The binder covers a patch of the target made mostly of helix surface. Greasy and aromatic side chains lie at its centre, and acidic residues and a few basic ones are scattered around them and along the neighbouring loops. The target is eukaryotic translation initiation factor isoform 4E from seed plants, a member of the family that binds the mRNA cap. All statements about binding below came from a model's calculations; none was measured at the bench.

Target sequence: MATEAPIEATEVPPASATETVAKQPHKLERRWTFWFDNQSKPKQGAAWGSSLRKAYTFETVEEFWSLYDQIFKPSKLTANADFHLFKAGIEPKWEDPECASGGKWTVTSSRKANLETMWLETLMALVGEQFDESEEICGVVASVRRSQDKLSLWTKTASNEAIQMSIGRKWKEIIDAEKISYSFHDDSKRERSAKSRYTV

Starting binder, a 73-residue minibinder: MRRYYTMLALAIEAYEAAKEAYEKADDEKKEEVKKAIEEIKEKIEEVKKSGKFSWKDYKFFLLMWRFIYRFMQ

Computed backbone of the complex, before any changes:
């Protein structure tokens, strides 16, 4: 066989291909949906107890930052509002089939700055698929209230303690929390103050 | 694992986007973008050498994306 290597000059990426790659949106691993829920008491209307609104579905890094910068601002954190990021196709409701047997890890905060920090850290971890048990993730909910804010990471299989503990340890590290607790959605349906099933 | 490759691909894309942002940046902003390019490159080489891609490394790249995105508009 000839030992003289062909001289490269055969394939240089065309400028248009490089330009296309540089201009192409940078895809995330999956699609996500932002939801917003203004829980200010709506006027009487049984069908309209739900103020939950699907805001946007996205799948790129560029869209993620554009939406985050637009949606979650201090001026929009007046009171009694929920912000959600859920996998596309999963509604942020316990009635959703993917959530029905699930639960959530919850952390509380008395300061808005802490909530915003933990919210962004969690969003980045979700869109970056930082949880090994990625199929178990439903989404995250930031709940803004006058007295105390909450951040909750929703998962699918509440009774699988090993999986939930693995997720909880990772999430605790991500948000730099001292303590988080896990509750089952089923317990919340039966009791207003559902007890913690797991803690890390 | 699969997550490692996804993250490394995102990091390489950030590096390429930063180089493009440099070409488009105003003279005033070129130094900031140049610093970002060097930081991204150094971090990529560190990750390739170690074979590990920590949460802090991922966060660094995603935040750098936010920074350079403004120059690509």
């Amino acid at each position: 066989m000839a030992t003289e290597a062909p001289i490269e000059a055969t394939e240089v990426p065309p400028a248009s291909a490089t330009e296309t790659v540089a201009k192409q949106p940078h895809k995330l691993e999956r699609r996500w949906t932002f939801w917003f829920d203004n829980q200010s008491k709506p006027k009487q209307g049984a069908a309209w107890g739900s103020s939950l609104r699907k805001a946007y579905t996205f799948e790129t890094v560029e869209e993620f930052w554009s939406l985050y910068d637009q949606i979650f601002k201090p001026s929009k954190l007046t009171a009694n509002a929920d912000f959600h990021l859920f996998k596309a196709g999963i509604e942020p409701k316990w009635e959703d089939p993917e959530c029905a047997s699930g639960g959530k890890w919850t952390v509380t905060s008395s300061r808005k700055a802490n909530l915003e920090t933990m919210w962004l850290e969690t969003l980045m971890a979700l869109v970056g698929e930082q949880f090994d048990e990625s199929e178990e993730i439903c989404g995250v909910v930031a709940s803004v209230r006058r007295s105390q804010d909450k951040l909750s990471l929703w998962t699918k299989t509440a009774s699988n303690e090993a999986i939930q503990m693995s997720i909880g340890r990772k999430w605790k590290e991500i948000i730099d929390a001292e303590k988080i607790s896990y509750s089952f959605h089923d317990d919340s349906k039966r009791e207003r103050s559902a007890k913690s099933r797991y803690t890390v | 694992m699969r997550r490692y490759y996804t993250m490394l691909a995102l990091a390489i894309e950030a590096y390429e986007a930063a180089k493009e942002a440099y070409e488009k940046a105003d003279d005033e902003k070129k130094e900031e973008v140049k610093k970002a390019i060097e930081e991204i490159k150094e971090k990529i080489e560190e990750v390739k050498k170690s074979g590990k891609f920590s949460w802090k490394d991922y966060k660094f790249f995603l935040l750098m994306w936010r920074f350079i995105y403004r120059f690509m508009q």

In the starting model, the third helix of the binder carried most of the contact. Its Trp55 lay against target Glu121, Met124, Ala125, Gln130 and Ile174. Tyr58 packed on target Met124 and Gly128 and hydrogen-bonded to their backbone, while Leu62 covered target Val61, Trp65 and Met124. Lys59 and Arg66 formed salt bridges with target Glu121 and Asp69. From the first helix, Arg3 paired with target Asp132 and Glu13 hydrogen-bonded to target His26. This design was the first reference. Each mutant was built on the reference of the moment and replaced it only when its computed result was better.

The first mutant, Y69R/M72W, scored about level with the reference, which was kept. Tyr69, on the third helix, had packed on target Glu62. Arg69 instead packed on target Trp65 and formed a salt bridge with target Asp69. Residue 72 had no steady target contact before or after the change. The pose also shifted, so the new ion pair may simply have offset contacts lost elsewhere.

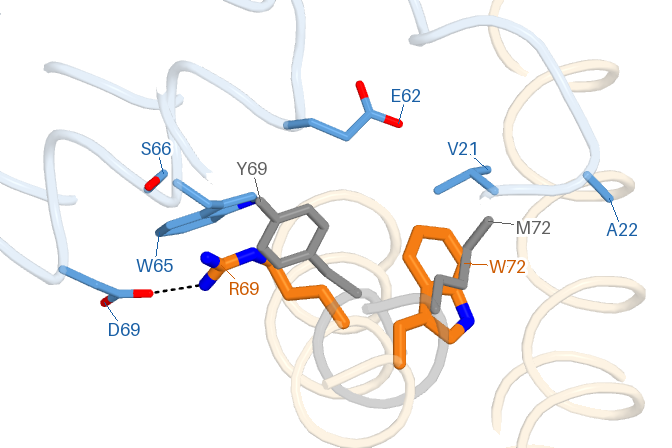
Close-up of Y69R/M72W with target Val21, Ala22, Glu62, Trp65, Ser66 and Asp69; the old side chains are gray, the new ones orange and the target's residues blue. The close-ups each come from a single predicted structure, whose polar contacts are dashed; the description keeps to bonds found in a majority of the models.

M1N/L62M came next, and its predicted binding was improved by a large margin, so both changes were carried forward. Met62 kept the packing of Leu62 on target Val61, Trp65 and Met124 and added target Phe64, probably because its side chain is longer and more flexible. Asn1 made no steady contact with the target, but the neighbouring Arg2 gained a salt bridge with target Glu29. The two changes were not separated, so the gain cannot be assigned to Met62 alone.

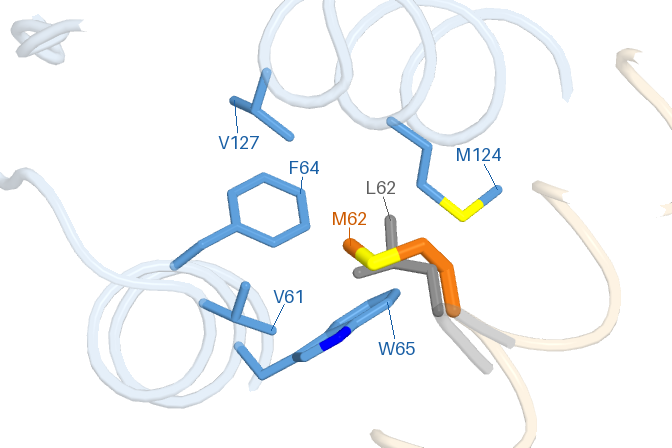
Close-up of L62M with target Val61, Phe64, Trp65, Met124 and Val127.

In L63Y/R66A the modelled interface deteriorated, and the reference stayed. Leu63 had packed on target Met124; Tyr63 packed there and on target Leu120, and hydrogen-bonded to target Glu121. Ala66 lost the salt bridge of Arg66 with target Asp69 and its packing on target Tyr68. The loss of that charge pair may have contributed, though the mutant does not show which change did the harm.

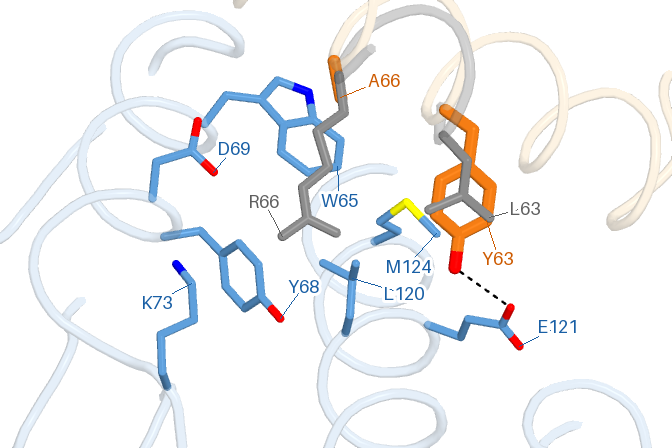
Close-up of L63Y/R66A with target Trp65, Tyr68, Asp69, Lys73, Leu120, Glu121 and Met124.

For E13Q/Y58F, computed binding was essentially unchanged, and neither change was kept. Gln13 still packed on target His26 but lost the hydrogen bond made by Glu13. Phe58 lost the hydrogen bonds of Tyr58 to the backbone of target Met124 and Gly128, yet packed on the same residues, including Gln130. The retained aromatic ring may account for much of this tolerance. The pose shifted, however, and contacts of Arg2, Arg3 and Met62 were also lost.

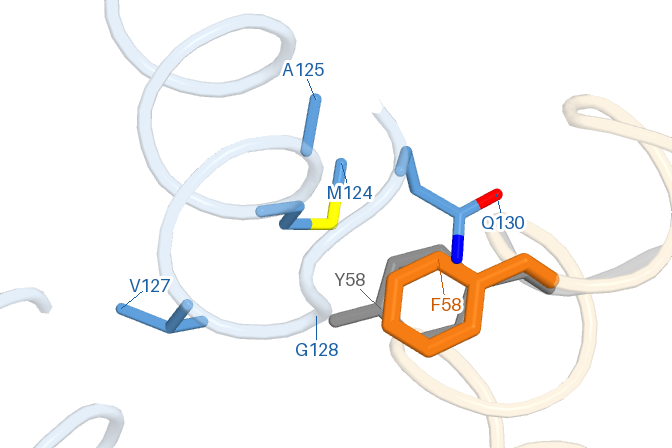
Close-up of Y58F with target Met124, Ala125, Val127, Gly128 and Gln130.

W55H/Y58S scored below the reference and was dropped. His55 kept contact with target Ala125, Gln130 and Ile174 but no longer packed on Glu121 or Met124. Ser58 touched only target Gln130, where Tyr58 had also packed on Met124 and Gly128 and hydrogen-bonded to their backbone. Both new side chains were smaller, which probably left less of the greasy patch covered. New contacts from Thr6, Met7 and Lys59 did not make up the predicted loss.

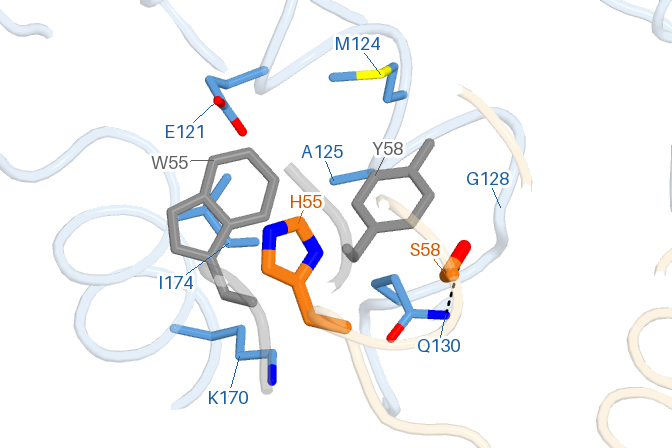
Close-up of W55H/Y58S with target Glu121, Met124, Ala125, Gly128, Gln130, Lys170 and Ile174.

With R3K/Y58R there was a large predicted loss, and the reference was unchanged. Arg3 had formed a salt bridge with target Asp132 and hydrogen bonds to the backbone of target Glu129 and Gln130; Tyr58 had kept its packing and backbone bonds. The model gave no reliable placement for the mutant, so its new contacts cannot be read. Lysine preserves the positive charge at position 3, whereas arginine at position 58 puts a charge where an aromatic ring had packed, a plausible source of trouble.

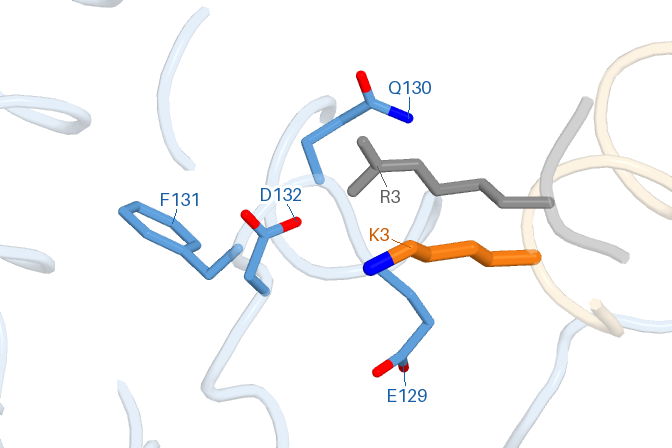
Close-up of R3K, laid onto the earlier design's pose, with target Glu129, Gln130, Phe131 and Asp132.

E13T/M62K also fell far below the reference in computed binding, and was set aside. Glu13 had hydrogen-bonded to target His26, and Met62 had packed among target Val61, Phe64, Trp65 and Met124. Again the binding arrangement was too uncertain for new contacts to be described. A charged lysine in place of methionine in that apolar setting is a likely problem, but the threonine change was made at the same time.

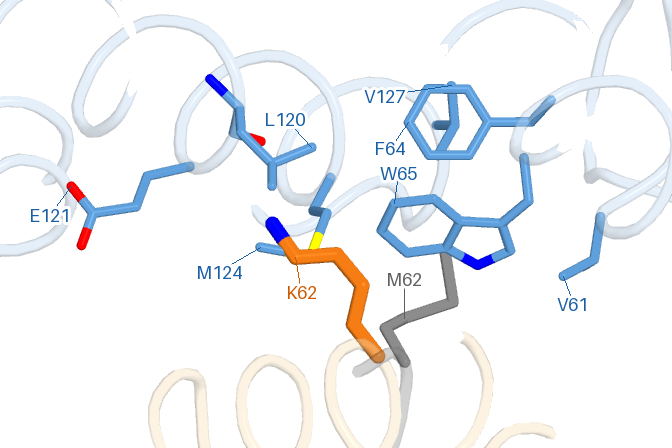
Close-up of M62K, laid onto the earlier design's pose, with target Val61, Phe64, Trp65, Leu120, Glu121, Met124 and Val127.

The mutant R2N/Y69H was predicted to bind about as well as the reference, which remained in place. Asn2 lost the salt bridge of Arg2 with target Glu29, and His69 lost the packing of Tyr69 on target Glu62. Neither new residue held a steady target contact. This suggests that both original contacts contributed little to the computed result in this design.

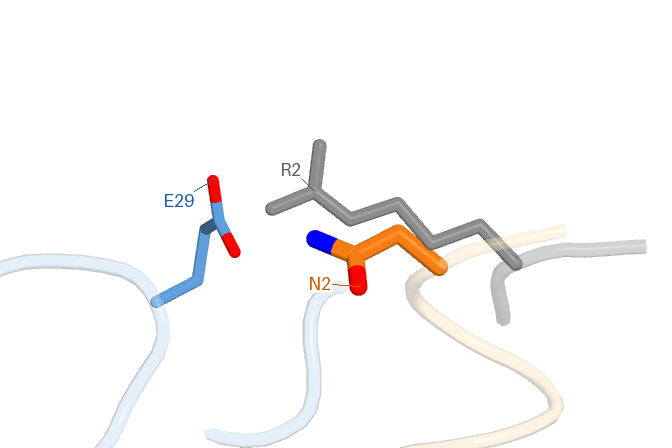
Close-up of R2N with target Glu29.

R2A/R3N likewise left predicted binding nearly unchanged and was not carried forward. Ala2 removed the salt bridge with target Glu29. Asn3 gave up the salt bridge with target Asp132 and the hydrogen bonds to the backbone of Glu129 and Gln130, leaving only slight contact with target Gly128 and Gln130. Losing so much polar contact might have been expected to cost more, and the contacts do not explain why it did not.

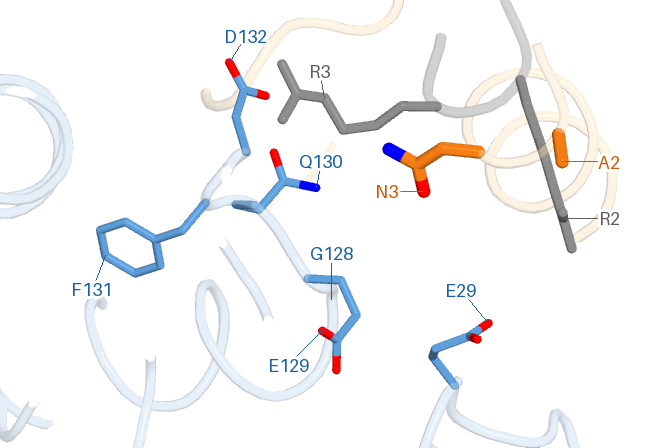
Close-up of R2A/R3N with target Glu29, Gly128, Glu129, Gln130, Phe131 and Asp132.

In T6R/W65V the modelled interface improved, and the mutant became the reference. Thr6, on the first helix, had no steady target contact; Arg6 packed on target Glu29 and formed a salt bridge with it, a natural match of opposite charges. On the third helix, the binder's Trp65 had packed on target Val61 and Glu62, while Val65 made only slight contact with target Val61 and Trp65. Nearby, Tyr69 gained a hydrogen bond to target Glu62 and packing on target Trp65. The shares of the two changes remain unknown.

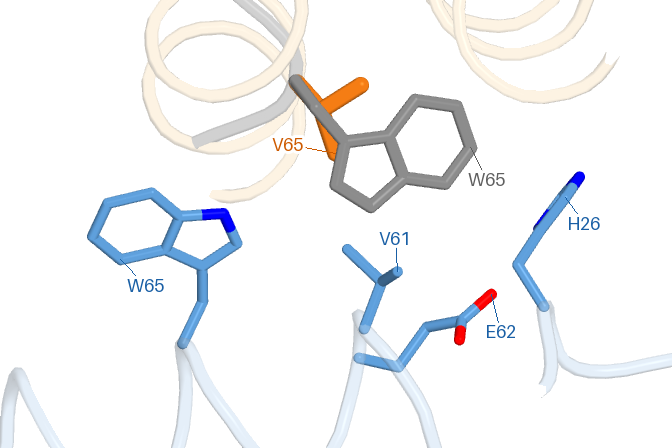
Close-up of W65V with target His26, Val61, Glu62 and Trp65.

R66K/Y69L gave no clear predicted gain or loss, so the reference stood. Lys66 kept the salt bridge with target Asp69 and the packing on target Trp65, but not that on Tyr68. Leu69 still packed on target Glu62 and Trp65 without the tyrosine's hydrogen bond to Glu62. Preserved charge at one position and preserved apolar bulk at the other fit the small effect, even though Arg70 lost its own salt bridge with target Asp69.

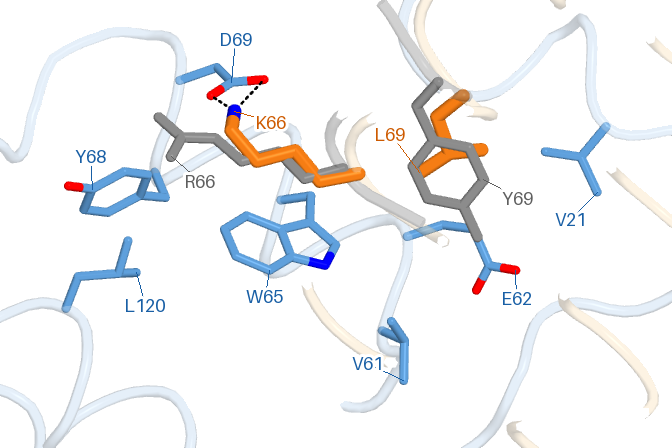
Close-up of R66K/Y69L with target Val21, Val61, Glu62, Trp65, Tyr68, Asp69 and Leu120.

Y58M/R66W scored far below the reference and was rejected. Met58 packed on target Gly128 and Gln130 but lost Met124 and both backbone hydrogen bonds. Trp66 packed on target Trp65, Tyr68 and Leu120, at the price of the salt bridge with target Asp69. Losing the aromatic ring at position 58 may have hurt, but bulky Trp66 is an equally open suspect, and packing by Met62 and Leu63 was reduced too.

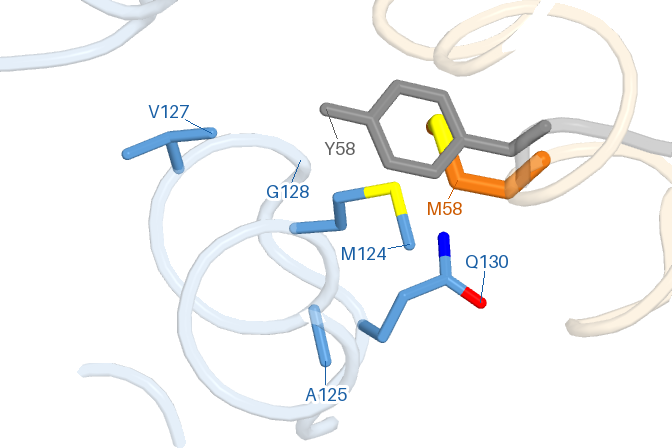
Close-up of Y58M with target Met124, Ala125, Val127, Gly128 and Gln130.

Computed binding for Y58H/R70K stayed about where it was, and the reference was retained. His58 kept a hydrogen bond to the backbone of target Met124 and packing on Gly128 and Gln130, but lost the bond to the backbone of Gly128 and the packing on Met124. Lys70 preserved the salt bridge of Arg70 with target Asp69, as expected from its like charge. An aromatic ring and a positive charge were thus maintained at the two positions.

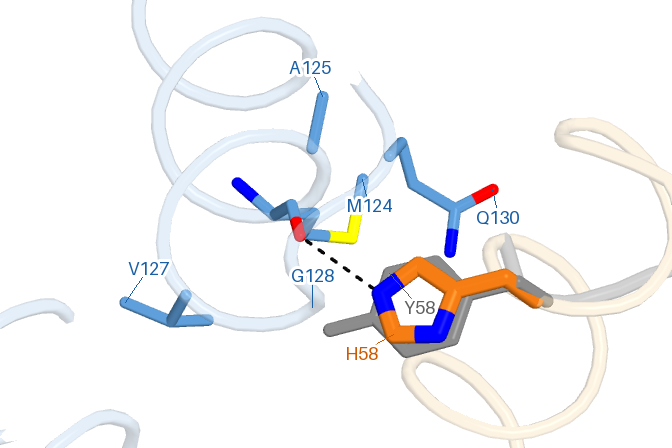
Close-up of Y58H with target Met124, Ala125, Val127, Gly128 and Gln130.

R66A/Y69F was another mutant with predicted binding close to that of the reference, and neither change was adopted. Ala66 lost the salt bridge with target Asp69 and the packing on target Tyr68, retaining contact with target Trp65. Phe69 kept the packing on target Glu62 and Trp65 without the hydrogen bond to Glu62. The result suggests that the charge at position 66 was not essential here, perhaps because Arg70 also paired with target Asp69.

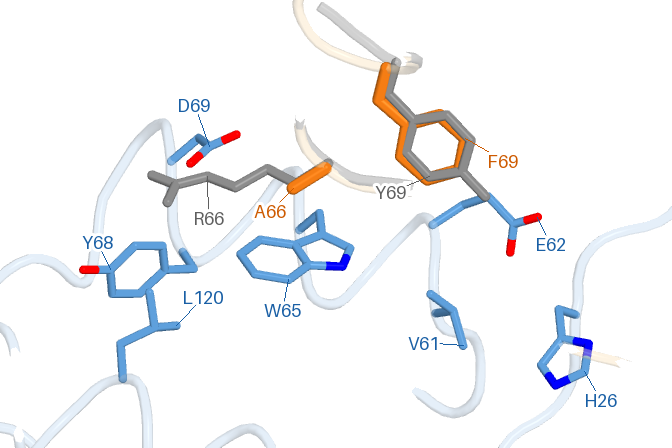
Close-up of R66A/Y69F with target His26, Val61, Glu62, Trp65, Tyr68, Asp69 and Leu120.

W55N/M62P brought a severe drop in computed binding, and the reference was kept. Trp55 had spanned target Glu121, Met124, Ala125, Gln130 and Ile174, and Met62 had filled the patch around target Val61, Phe64, Trp65 and Met124. The model could not place the mutant with confidence. Asparagine is small and polar, and proline tends to disrupt a helix, so either change could plausibly have done the damage.

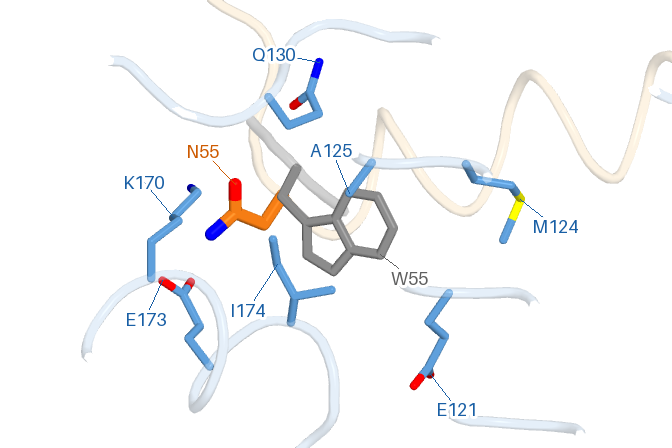
Close-up of W55N, laid onto the earlier design's pose, with target Glu121, Met124, Ala125, Gln130, Lys170, Glu173 and Ile174.

For W55Y/Y69H, predicted binding was reduced, and the reference again stayed. Tyr55 hydrogen-bonded to the side chain and backbone of target Glu121 and packed on Ala125, Gln130 and Ile174, but lost the packing on target Met124. His69 still touched target Glu62, swapped Trp65 for Ser66, and lost the hydrogen bond to Glu62. The smaller ring at position 55 may cover the greasy surface less well, a loss that the added hydrogen bonds did not offset in the model.

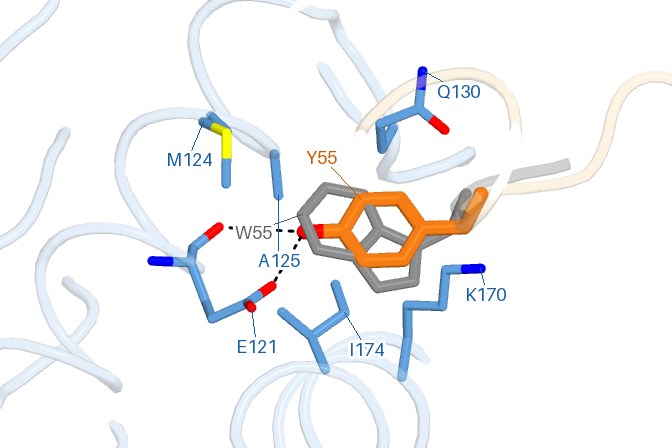
Close-up of W55Y with target Glu121, Met124, Ala125, Gln130, Lys170 and Ile174.

M7D/R66Q scored above the reference and took its place. Met7, on the first helix, had made only slight contact with target Gly128 and Gln130; Asp7 hydrogen-bonded to target Gln130. Gln66 replaced the salt bridge with target Asp69 by a hydrogen bond and kept the packing on target Trp65. Arg6 also gained packing on target Glu129 and a hydrogen bond to its backbone. A polar partner for Gln130 may have helped, but the gain belongs to the pair.

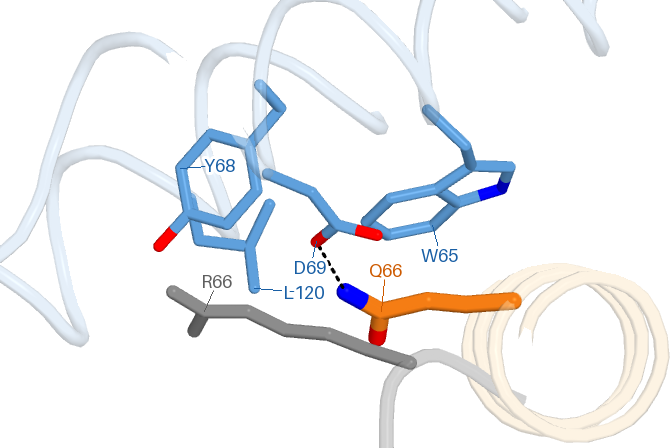
Close-up of R66Q with target Trp65, Tyr68, Asp69 and Leu120.

R6A/L10K produced a large predicted loss and was not adopted. Ala6 removed the salt bridge with target Glu29 and the contacts with target Glu129. Leu10 had packed on target His26 and Val61, whereas Lys10 made only slight contact with target Gly128. Lost charge pairing and lost apolar packing are both reasonable explanations, and the mutant does not divide the blame.

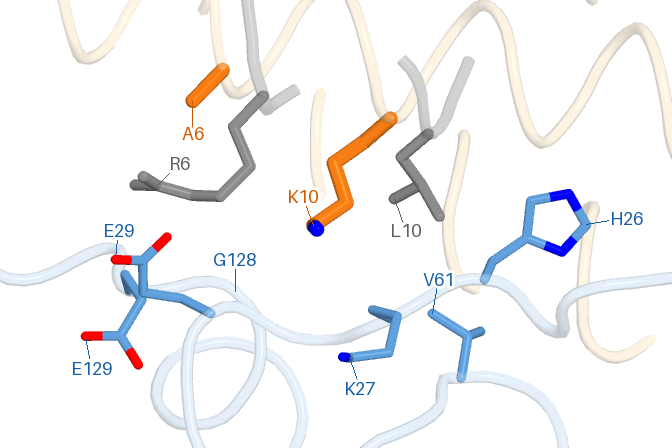
Close-up of R6A/L10K with target His26, Lys27, Glu29, Val61, Gly128 and Glu129.

The best design overall was therefore M7D/R66Q, built on the two earlier improvements. It differed from the starting binder by M1N/T6R/M7D/L62M/W65V/R66Q, and its computed binding was far better than that of the start.

Final binder: NRRYYRDLALAIEAYEAAKEAYEKADDEKKEEVKKAIEEIKEKIEEVKKSGKFSWKDYKFFMLMVQFIYRFMQ

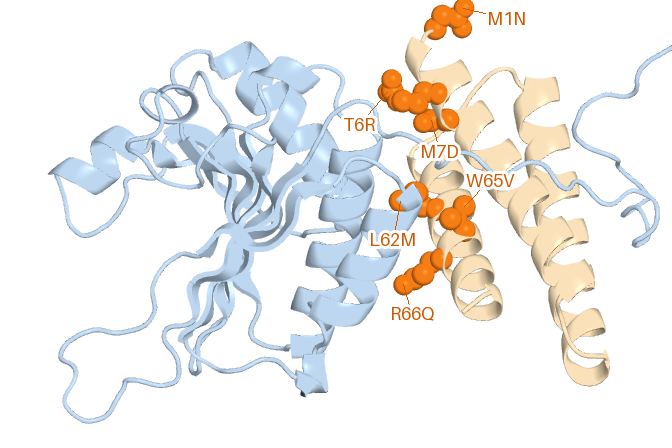
The whole final complex, with the target in pale blue, the binder in pale orange and the side chains that differ from the start as orange spheres.

Taken together, the predictions favored a binder whose third helix lays large apolar and aromatic side chains over the target's greasy patch. Position 55 was best left as tryptophan: histidine, asparagine and tyrosine all appeared in mutants that scored lower, though always beside a second change. Position 58 favored an aromatic ring. Phenylalanine and histidine were tolerated, while serine, arginine and methionine came with losses, again in pairs. Position 62 suited a flexible apolar side chain, with methionine in the much improved mutant and lysine and proline in much poorer ones. Leucine at position 63 was also the safer choice, as its one replacement, tyrosine, accompanied a loss.

Around that core, the first helix appeared to benefit from arginine at position 6, facing target Glu29 and Glu129, and from leucine at position 10, against target His26 and Val61. Aspartate at position 7, reaching target Gln130, was part of an improvement. Other edge positions were more forgiving. Changes at positions 2 and 69 were often neutral, and position 66 accepted lysine, alanine or glutamine in some pairings, so a full charge facing target Asp69 did not seem necessary. The main things to avoid, by these predictions, are charge or proline in the middle of the apolar patch, small polar residues in place of its large rings, and the assumption that each added hydrogen bond will repay lost packing.